# Nanobody design against a Planctomycetota carrier domain-containing protein

The target is a carrier domain-containing protein from Planctomycetota.

Target sequence, possibly a single domain of the protein: MSNQVIDASTILSWLQNRISQELGCTVDEVDFDQPLDLLGLDSVSLLWIAGELAEWLKIEITTSMVFEDTSLPVLSQKTYALYVASNSAT

Starting nanobody, numbered sequentially rather than by an antibody scheme: QVQLQESGGGLVQAGGSLRLSCAGSGRTLNDYDVAWFRQAPGKEREFVSSIAMSDGSTVYRDSVKGRFTIARDNAANAVYLQMNSLKPEDTAVYYCAALGLEIIRIYWGQGTQVTVSS

Co-folded model of the target and the binder:
Amino acid sequence: MSNQVIDASTILSWLQNRISQELGCTVDEVDFDQPLDLLGLDSVSLLWIAGELAEWLKIEITTSMVFEDTSLPVLSQKTYALYVASNSAT
Amino acid sequence: QVQLQESGGGLVQAGGSLRLSCAGSGRTLNDYDVAWFRQAPGKEREFVSSIAMSDGSTVYRDSVKGRFTIARDNAANAVYLQMNSLKPEDTAVYYCAALGLEIIRIYWGQGTQVTVSS
Repeated sequence: MSNQVIDASTILSWLQNRISQELGCTVDEVDFDQPLDLLGLDSVSLLWIAGELAEWLKIEITTSMVFEDTSLPVLSQKTYALYVASNSAT
Repeated sequence: QVQLQESGGGLVQAGGSLRLSCAGSGRTLNDYDVAWFRQAPGKEREFVSSIAMSDGSTVYRDSVKGRFTIARDNAANAVYLQMNSLKPEDTAVYYCAALGLEIIRIYWGQGTQVTVSS
């Protein structure tokens, strides 16, 4: 059992590492400031990664959140906001 | 609601082969993207391979390319992972997973142990 603090930068780091693993490269080989669709990751792989993220944070992620004009920093902020909202409701 | 049951795990010597099966019930697996993940003791769960619902396209983690093959069998409502040239580093619990897409959600099987001895 781990009581790790999750913030937007923790989510971003997780996504960067996970996507780098999918692409078969290191995190410093990818320009994560690009839009998600320019990272070279196919849409099916991105959906699986979004599923893993939703499960980790215990939030609902829709396909539109993943495919709307977004980048990794933007996605991390959106999912962090959902994460905070679900925790403050308890 | 889809339910998944893995089978086919076991103990095998390095260089050997195993075929894992993922049987679906409650829903047809044709309606889902399906993937295999694995988790070694003390490690995070990692993606192994997937097969897409839409066009049957496959993705493989680099360390298993050329050794593992994922395939869908619609008549059996099943997905298989053929694992050849097994290595000790492949030792893990292997999980079948189905991806729901309107609200993104992963449905997990219970896992099957694969142990590769040298």

All structures and binding effects here are computed predictions, and none has been measured.

## Round 1: p.Ile103Val

The binder's Ile103, in CDR3, rests against Glu60 in a target loop. Compared with the incumbent (the best design so far, here the starting one), p.Ile103Val is predicted to be about equivalent. Valine keeps the contact, so isoleucine's extra carbon seems dispensable. The incumbent stays.

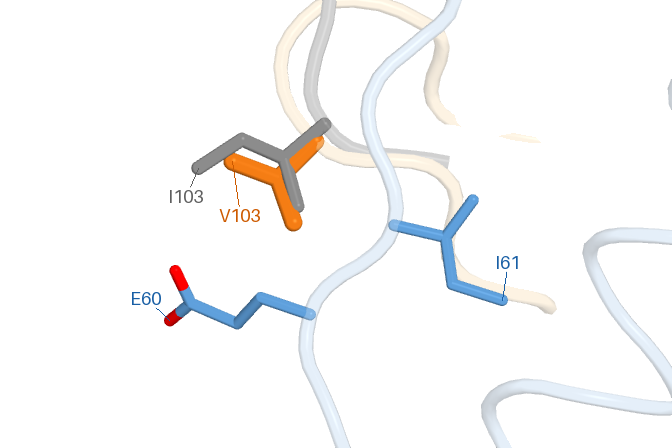
p.Ile103Val beside target Glu60 and Ile61, with the old side chain gray, the new one orange and target residues blue. Each close-up shows one of several predicted models, with close polar atoms joined by dashes; the text follows the consensus of the predictions, so the two can differ.

## Round 2: p.Ile104Arg

Ile104, in CDR3, lies against target Leu47, Ala50, Ile61, Thr62 and Thr63, and its backbone hydrogen-bonds to that of Ile61. The p.Ile104Arg variant is predicted to be the weaker binder and is dropped.

The nanobody docks differently, with arginine touching target Trp48 and Gly51 and forming a salt bridge to Glu55. A long, charged side chain probably suits the original, largely nonpolar site poorly, and the salt bridge does not appear to compensate.

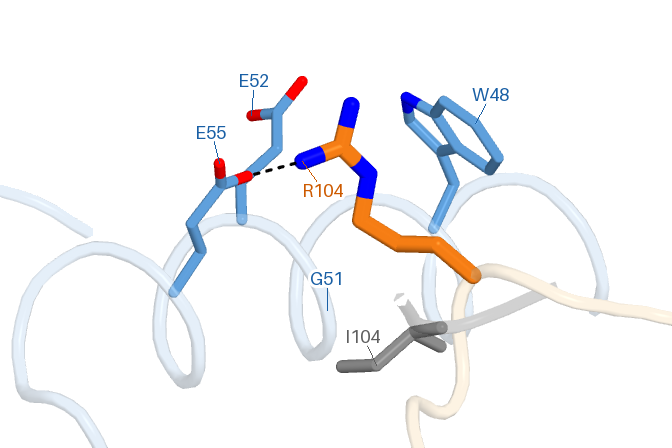
p.Ile104Arg near target Trp48, Gly51, Glu52 and Glu55, with the old binder laid onto the new pose.

## Round 3: p.Val59His

Val59, in CDR2, only grazes target Asp42. The modelled effect of p.Val59His is roughly neutral, so the incumbent stays. Histidine hydrogen-bonds to Asp42 and meets target Val44, while binder Leu101 gains contact with target Leu47. Additional contacts evidently need not improve a prediction.

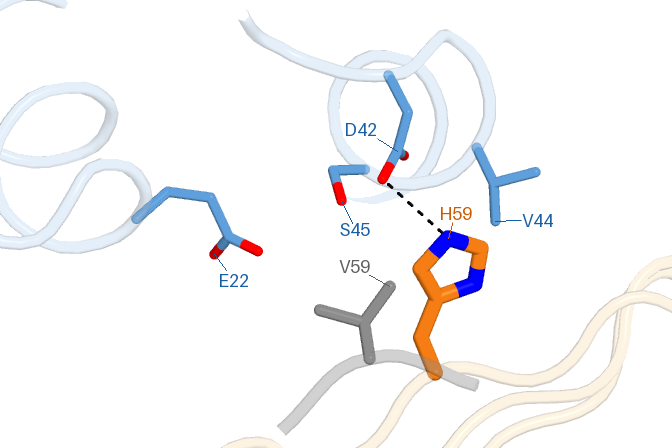
p.Val59His with target Glu22, Asp42, Val44 and Ser45.

## Round 4: p.Ile106Tyr

Ile106, in CDR3, sits on a target helix at Trp48, Gly51 and Glu52. In the computation, p.Ile106Tyr hurts binding badly and is rejected. No reliable pose emerges. Glycine lets a neighboring side chain come close to the helix backbone, and tyrosine may be too large for that fit.

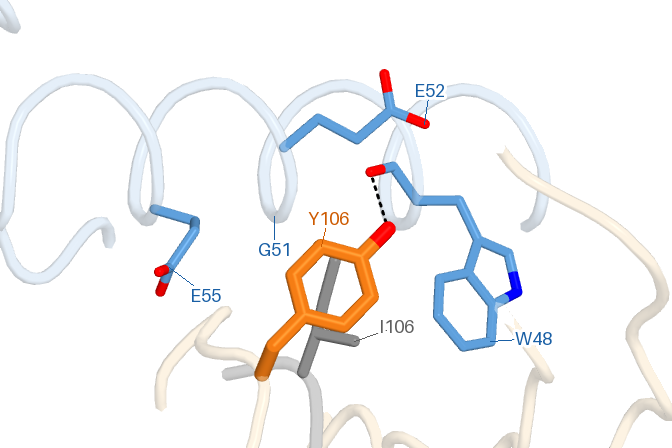
p.Ile106Tyr with target Trp48, Gly51, Glu52 and Glu55.

## Round 5: p.Ser50Phe and p.Glu102Lys

The binder's Ser50, in CDR2, brushes target Trp48, and Glu102, in CDR3, lightly touches target Thr62 and Thr63. Against the incumbent, p.Ser50Phe with p.Glu102Lys is predicted to be far worse, and neither is kept. The complex cannot be modelled with confidence. The added bulk, the charge reversal or both could be responsible.

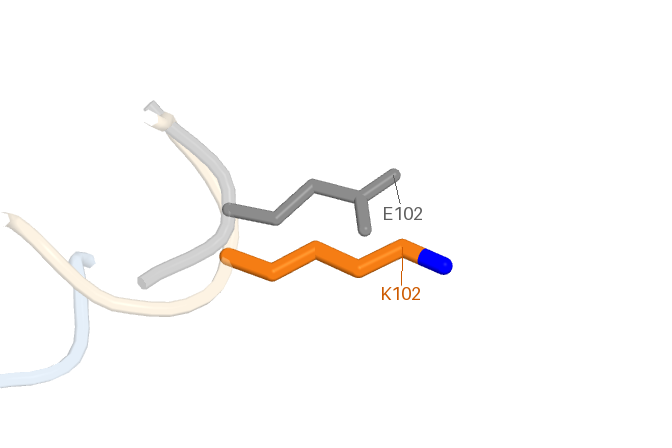
p.Glu102Lys, with no target residue close enough to draw.

## Round 6: p.Leu99Phe

Leu99, in CDR3, nestles against target Leu47 and Trp48. The p.Leu99Phe variant is expected to be a much weaker binder, has no dependable pose and is discarded. Both side chains are hydrophobic, so shape is the likely problem: a wide, flat ring may not fit where branched leucine does.

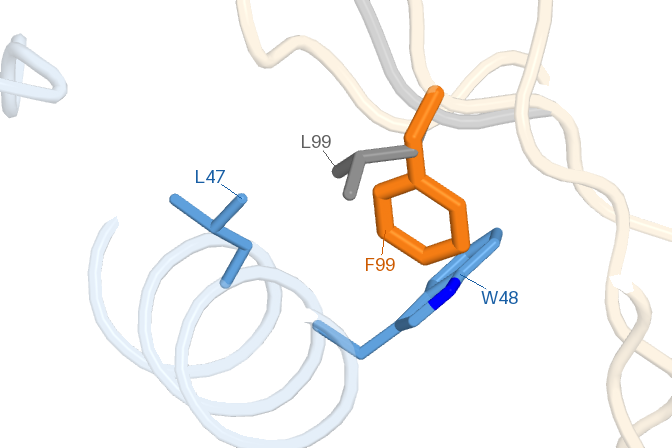
p.Leu99Phe by target Leu47 and Trp48, with the variant laid onto the earlier design's pose.

## Round 7: p.Ile104Leu

Binder Ile104 spans target Leu47, Ala50 and Ile61 through Thr63, with its backbone bonded to Ile61. The predicted effect of p.Ile104Leu is favorable, and this variant becomes the incumbent.

Leucine retains the hydrogen bond and all those contacts except Thr63, so the contacts do not explain the gain. Moving the branch one carbon away from the backbone may ease the fit while keeping the nonpolar character that arginine lacks.

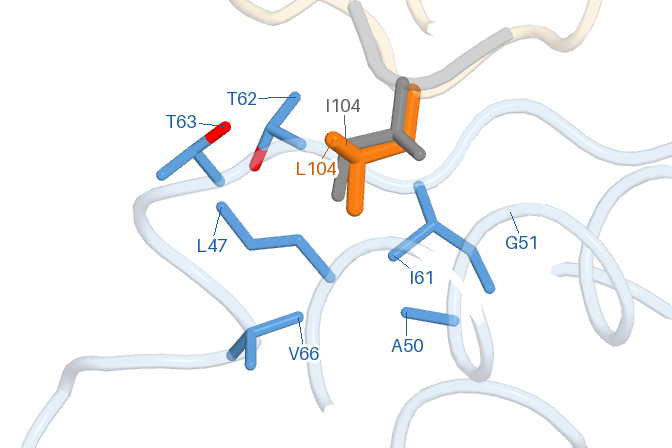
p.Ile104Leu among target Leu47, Ala50, Ile61, Thr62 and Thr63.

## Round 8: p.Ile103His

Binder Ile103 still leans on target Glu60. In the model, p.Ile103His greatly harms binding and is not adopted. The pose changes, and histidine makes no lasting target contact. Since valine is tolerated, this position may prefer a compact aliphatic side chain to a polar ring.

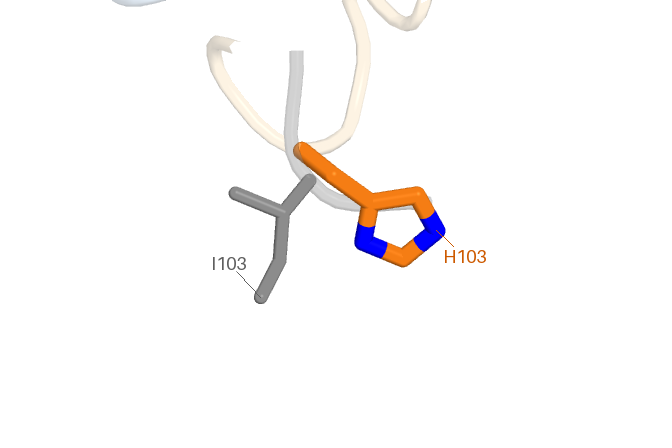
p.Ile103His, with the old binder laid onto the new pose and no target residue close enough to draw.

## Round 9: p.Ile103Val

The replacement p.Ile103Val returns at the contact with target Glu60, now alongside binder Leu104. Relative to the incumbent, predicted binding is about the same. Valine again reaches Glu60, suggesting that either branched side chain serves. Ile103 remains in place.

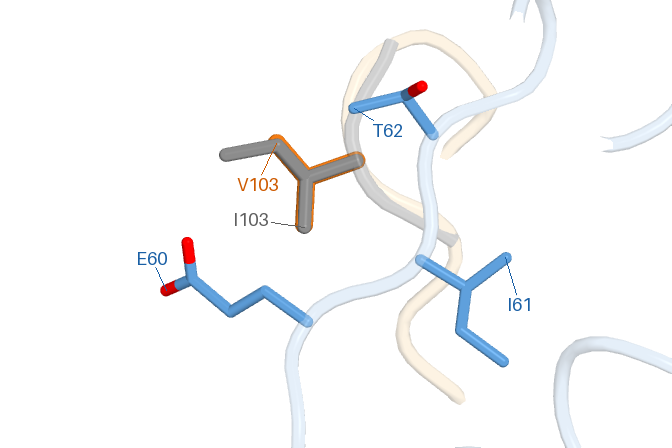
p.Ile103Val with target Glu60, Ile61 and Thr62.

## Round 10: p.Ser50Asn

Binder Ser50 makes only glancing contact with target Val44 and Trp48. The p.Ser50Asn variant is predicted to be the stronger binder and takes over as incumbent.

Asparagine settles against Val44 and hydrogen-bonds to Trp48, although binder Asp33 loses its packing on Trp48. The amide probably supplies the reach that serine lacks, together with a polar group and little extra bulk.

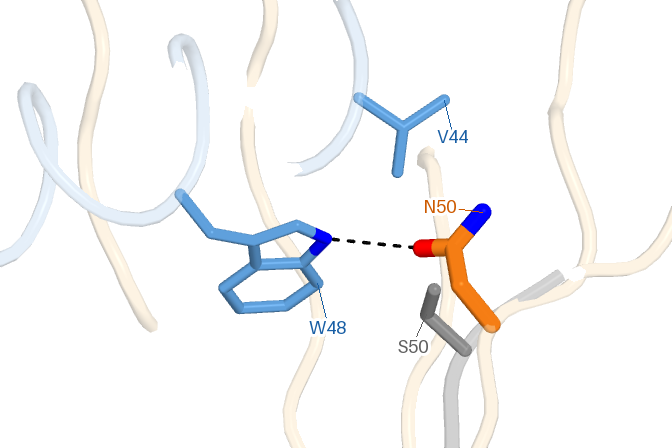
p.Ser50Asn with target Val44 and Trp48.

## Round 11: p.Asn50Phe and p.Ile103Ala

Binder Asn50 touches target Val44 and hydrogen-bonds to Trp48, while Ile103 meets target Glu60. Together, p.Asn50Phe and p.Ile103Ala are computed to be strongly unfavorable, so the incumbent stands.

Phenylalanine contacts Val44, Ser45 and Trp48 without the hydrogen bond, and alanine still touches Glu60. Binder Glu102 loses its backbone bond to target Thr63, and binder Arg105 its salt bridge to Glu60. These polar losses may explain the decline, but neither replacement can be singled out.

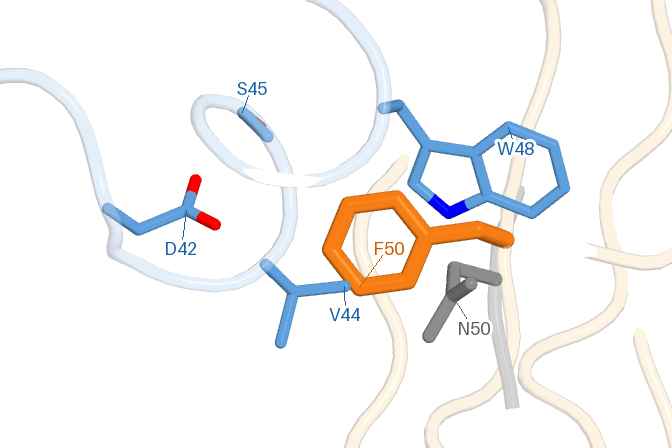
p.Asn50Phe with target Asp42, Val44, Ser45 and Trp48.

## Round 12: p.Ala35Tyr and p.Ala97Ser

Ala35 in CDR1 and Ala97 in CDR3 both adjoin target Trp48. Combining p.Ala35Tyr with p.Ala97Ser severely hurts predicted binding, and both are set aside.

Both new residues touch Trp48, as binder Trp108 now does, and tyrosine also reaches target Val44. However, binder Asn50 loses its Val44 contact and its hydrogen bond to Trp48. Crowding around the target's tryptophan is plausible, though the two effects cannot be separated.

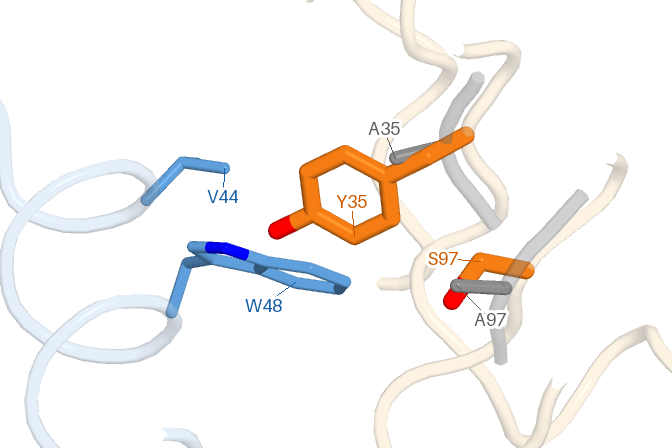
p.Ala35Tyr and p.Ala97Ser with target Val44 and Trp48.

## Round 13: p.Asp33Ile and p.Leu99Tyr

Asp33, in CDR1, skims target Trp48, while binder Leu99 presses on target Leu47 and Trp48. Set against the incumbent, p.Asp33Ile with p.Leu99Tyr is predicted to be far worse and is dropped. No trustworthy pose is found. The result echoes phenylalanine at position 99, although Ile33 may also contribute.

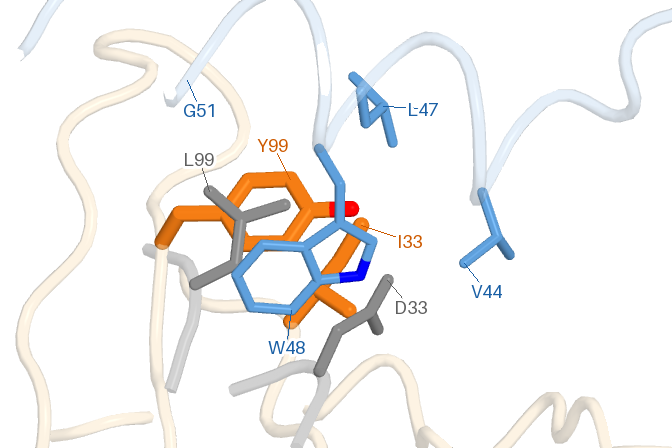
p.Leu99Tyr and p.Asp33Ile with target Val44, Leu47, Trp48 and Gly51.

## Round 14: p.Ala52Arg and p.Ile103Val

Ala52, in CDR2, has no consistent target contact, and binder Ile103 rests on target Glu60. The variant carrying p.Ala52Arg and p.Ile103Val is expected to bind more strongly, and both enter the incumbent.

Arginine just reaches target Val44 and Leu47, valine keeps Glu60, and binder Leu104 loses contact with target Ala50. These changes do not account for the gain. Valine's earlier neutrality hints at a role for arginine, but without a test of arginine alone the credit belongs to the pair.

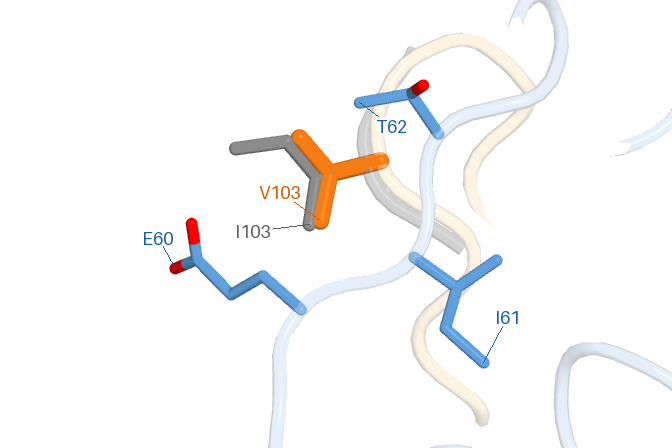
p.Ile103Val with target Glu60, Ile61 and Thr62.

## Round 15: p.Val59Pro

In this incumbent, binder Val59 lies against target Val44. The computed effect of p.Val59Pro is unfavorable, and valine is retained.

Proline makes no stable target contact. Farther away, the binder's framework Glu44 leaves target Gln21, and binder Arg105 loses its salt bridge to target Glu60. Because histidine was tolerated on an earlier design, proline's backbone constraint is a likelier cause than a strict need for valine.

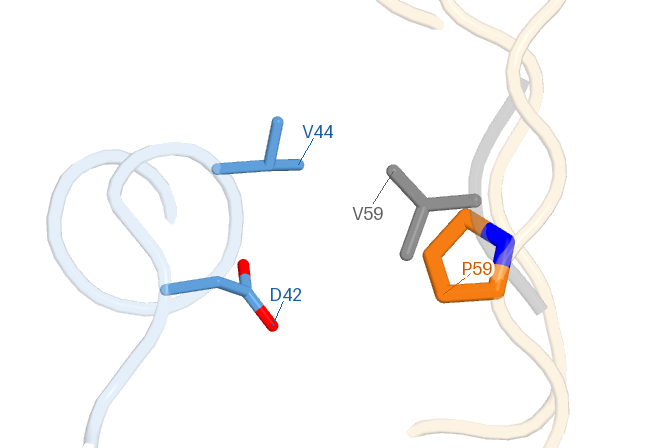
p.Val59Pro with target Asp42 and Val44.

## Round 16: p.Arg52Leu and p.Leu99Trp

Binder Arg52 grazes target Val44 and Leu47, and Leu99 fits against target Leu47 and Trp48. Pairing p.Arg52Leu with p.Leu99Trp sharply reduces predicted binding, and neither is carried forward. The pose is unresolved. Every aromatic variant at position 99 has fared poorly, consistent with limited room, but losing Arg52 could also matter.

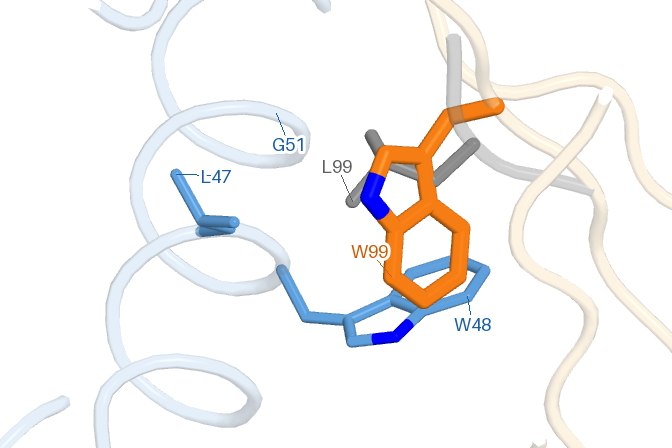
p.Leu99Trp by target Leu47, Trp48 and Gly51, with the variant laid onto the earlier design's pose.

## Round 17: p.Asn50Trp

Binder Asn50 contacts target Val44 and hydrogen-bonds to Trp48. Compared with the incumbent, p.Asn50Trp is predicted to be worse and is rejected.

Tryptophan keeps Val44 but gives up the hydrogen bond. Binder Val59 also parts from target Val44, and binder Glu44 from target Gln21. A large ring probably disturbs neighboring contacts, a reading that also fits both Phe50 combinations.

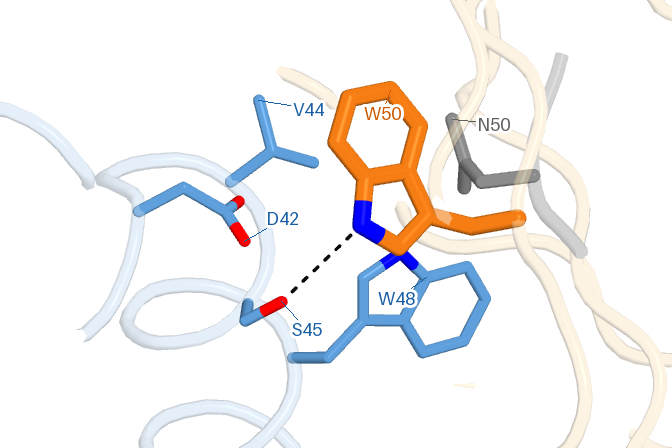
p.Asn50Trp with target Asp42, Val44, Ser45 and Trp48.

## Round 18: p.Asp33Glu and p.Leu104Pro

Binder Asp33 lightly touches target Val44 and Trp48. Binder Leu104 contacts target Leu47 and Ile61 through Thr63, with a backbone bond to Ile61. The variant with p.Asp33Glu and p.Leu104Pro is predicted to be a far weaker binder and is discarded.

It yields no credible pose. Proline lacks a backbone amide hydrogen and restricts the chain, which could disrupt pairing with Ile61, although an effect of Glu33 cannot be excluded.

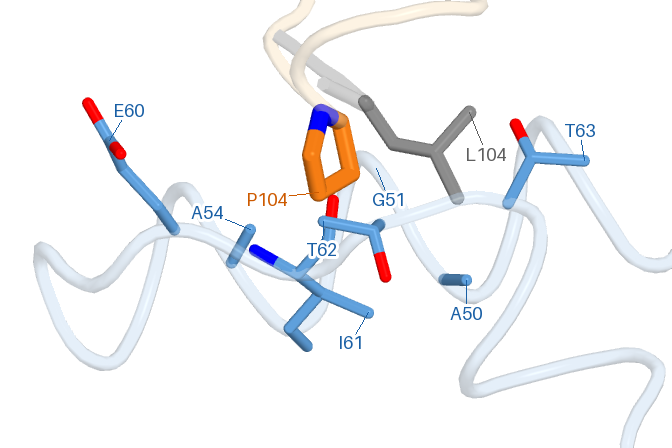
p.Leu104Pro near target Ala50, Ile61, Thr62 and Thr63, with the variant laid onto the earlier design's pose.

## Round 19: p.Ala97Lys

Binder Ala97 abuts target Trp48. The modelled effect of p.Ala97Lys is unfavorable, so the incumbent is unchanged. Lysine still touches Trp48, while binder Leu104 regains target Ala50 and loses Thr63. A long, charged side chain may be awkward beside the tryptophan and nudge CDR3 out of place.

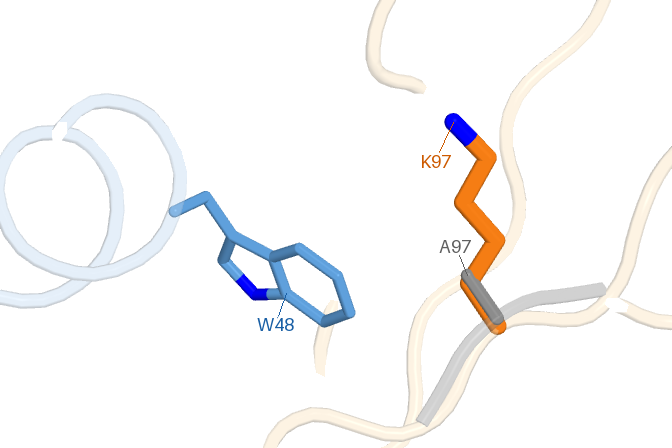
p.Ala97Lys with target Trp48.

## What the predictions favor

The best design is the incumbent from round 14, carrying p.Ser50Asn, p.Ala52Arg, p.Ile103Val and p.Ile104Leu. Its modelled interface is confident, and it is predicted to bind far better than the starting nanobody.

Final sequence: QVQLQESGGGLVQAGGSLRLSCAGSGRTLNDYDVAWFRQAPGKEREFVSNIRMSDGSTVYRDSVKGRFTIARDNAANAVYLQMNSLKPEDTAVYYCAALGLEVLRIYWGQGTQVTVSS

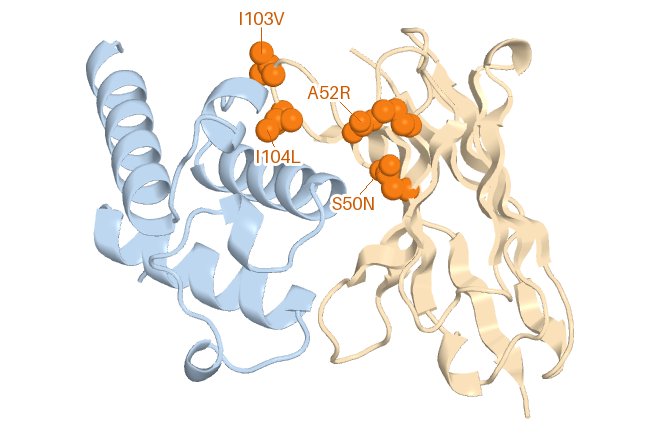
The final complex, with the target pale blue, the binder pale orange and side chains that differ from the start as orange spheres.

The target's helical Trp48 is the center of the modelled interface, met by binder Ala35, Phe37, Asn50, Ala97, Leu99 and Ile106. Here the predictions favor keeping small residues at 35 and 97, branched aliphatic ones at 99 and 106, and asparagine at 50, which combines a hydrogen bond to Trp48 with packing on target Val44.

Along the target's stretch from Glu60 to Thr63, they favor leucine at binder position 104, with its backbone bonded to Ile61, and valine or isoleucine at 103. Binder Leu101 and Glu102 use their backbones to hydrogen-bond to Thr63, and Arg105 forms a salt bridge with Glu60. Framework Trp108 hydrogen-bonds to target Glu55, and framework Glu44 touches target Gln21. Of these supporting residues only Glu102 is varied, and never alone. Arg52 is favored only as tested, together with Val103.

The predictions argue against aromatic rings at binder positions 50, 99 and 106, histidine at 103, long charged side chains at 97 and 104, and proline at 59. Tyrosine at 35 and proline at 104 are also suspect, though seen only in combinations. Overall, they favor modest adjustments of shape that preserve the hydrogen bonds and leave room for the target's Trp48.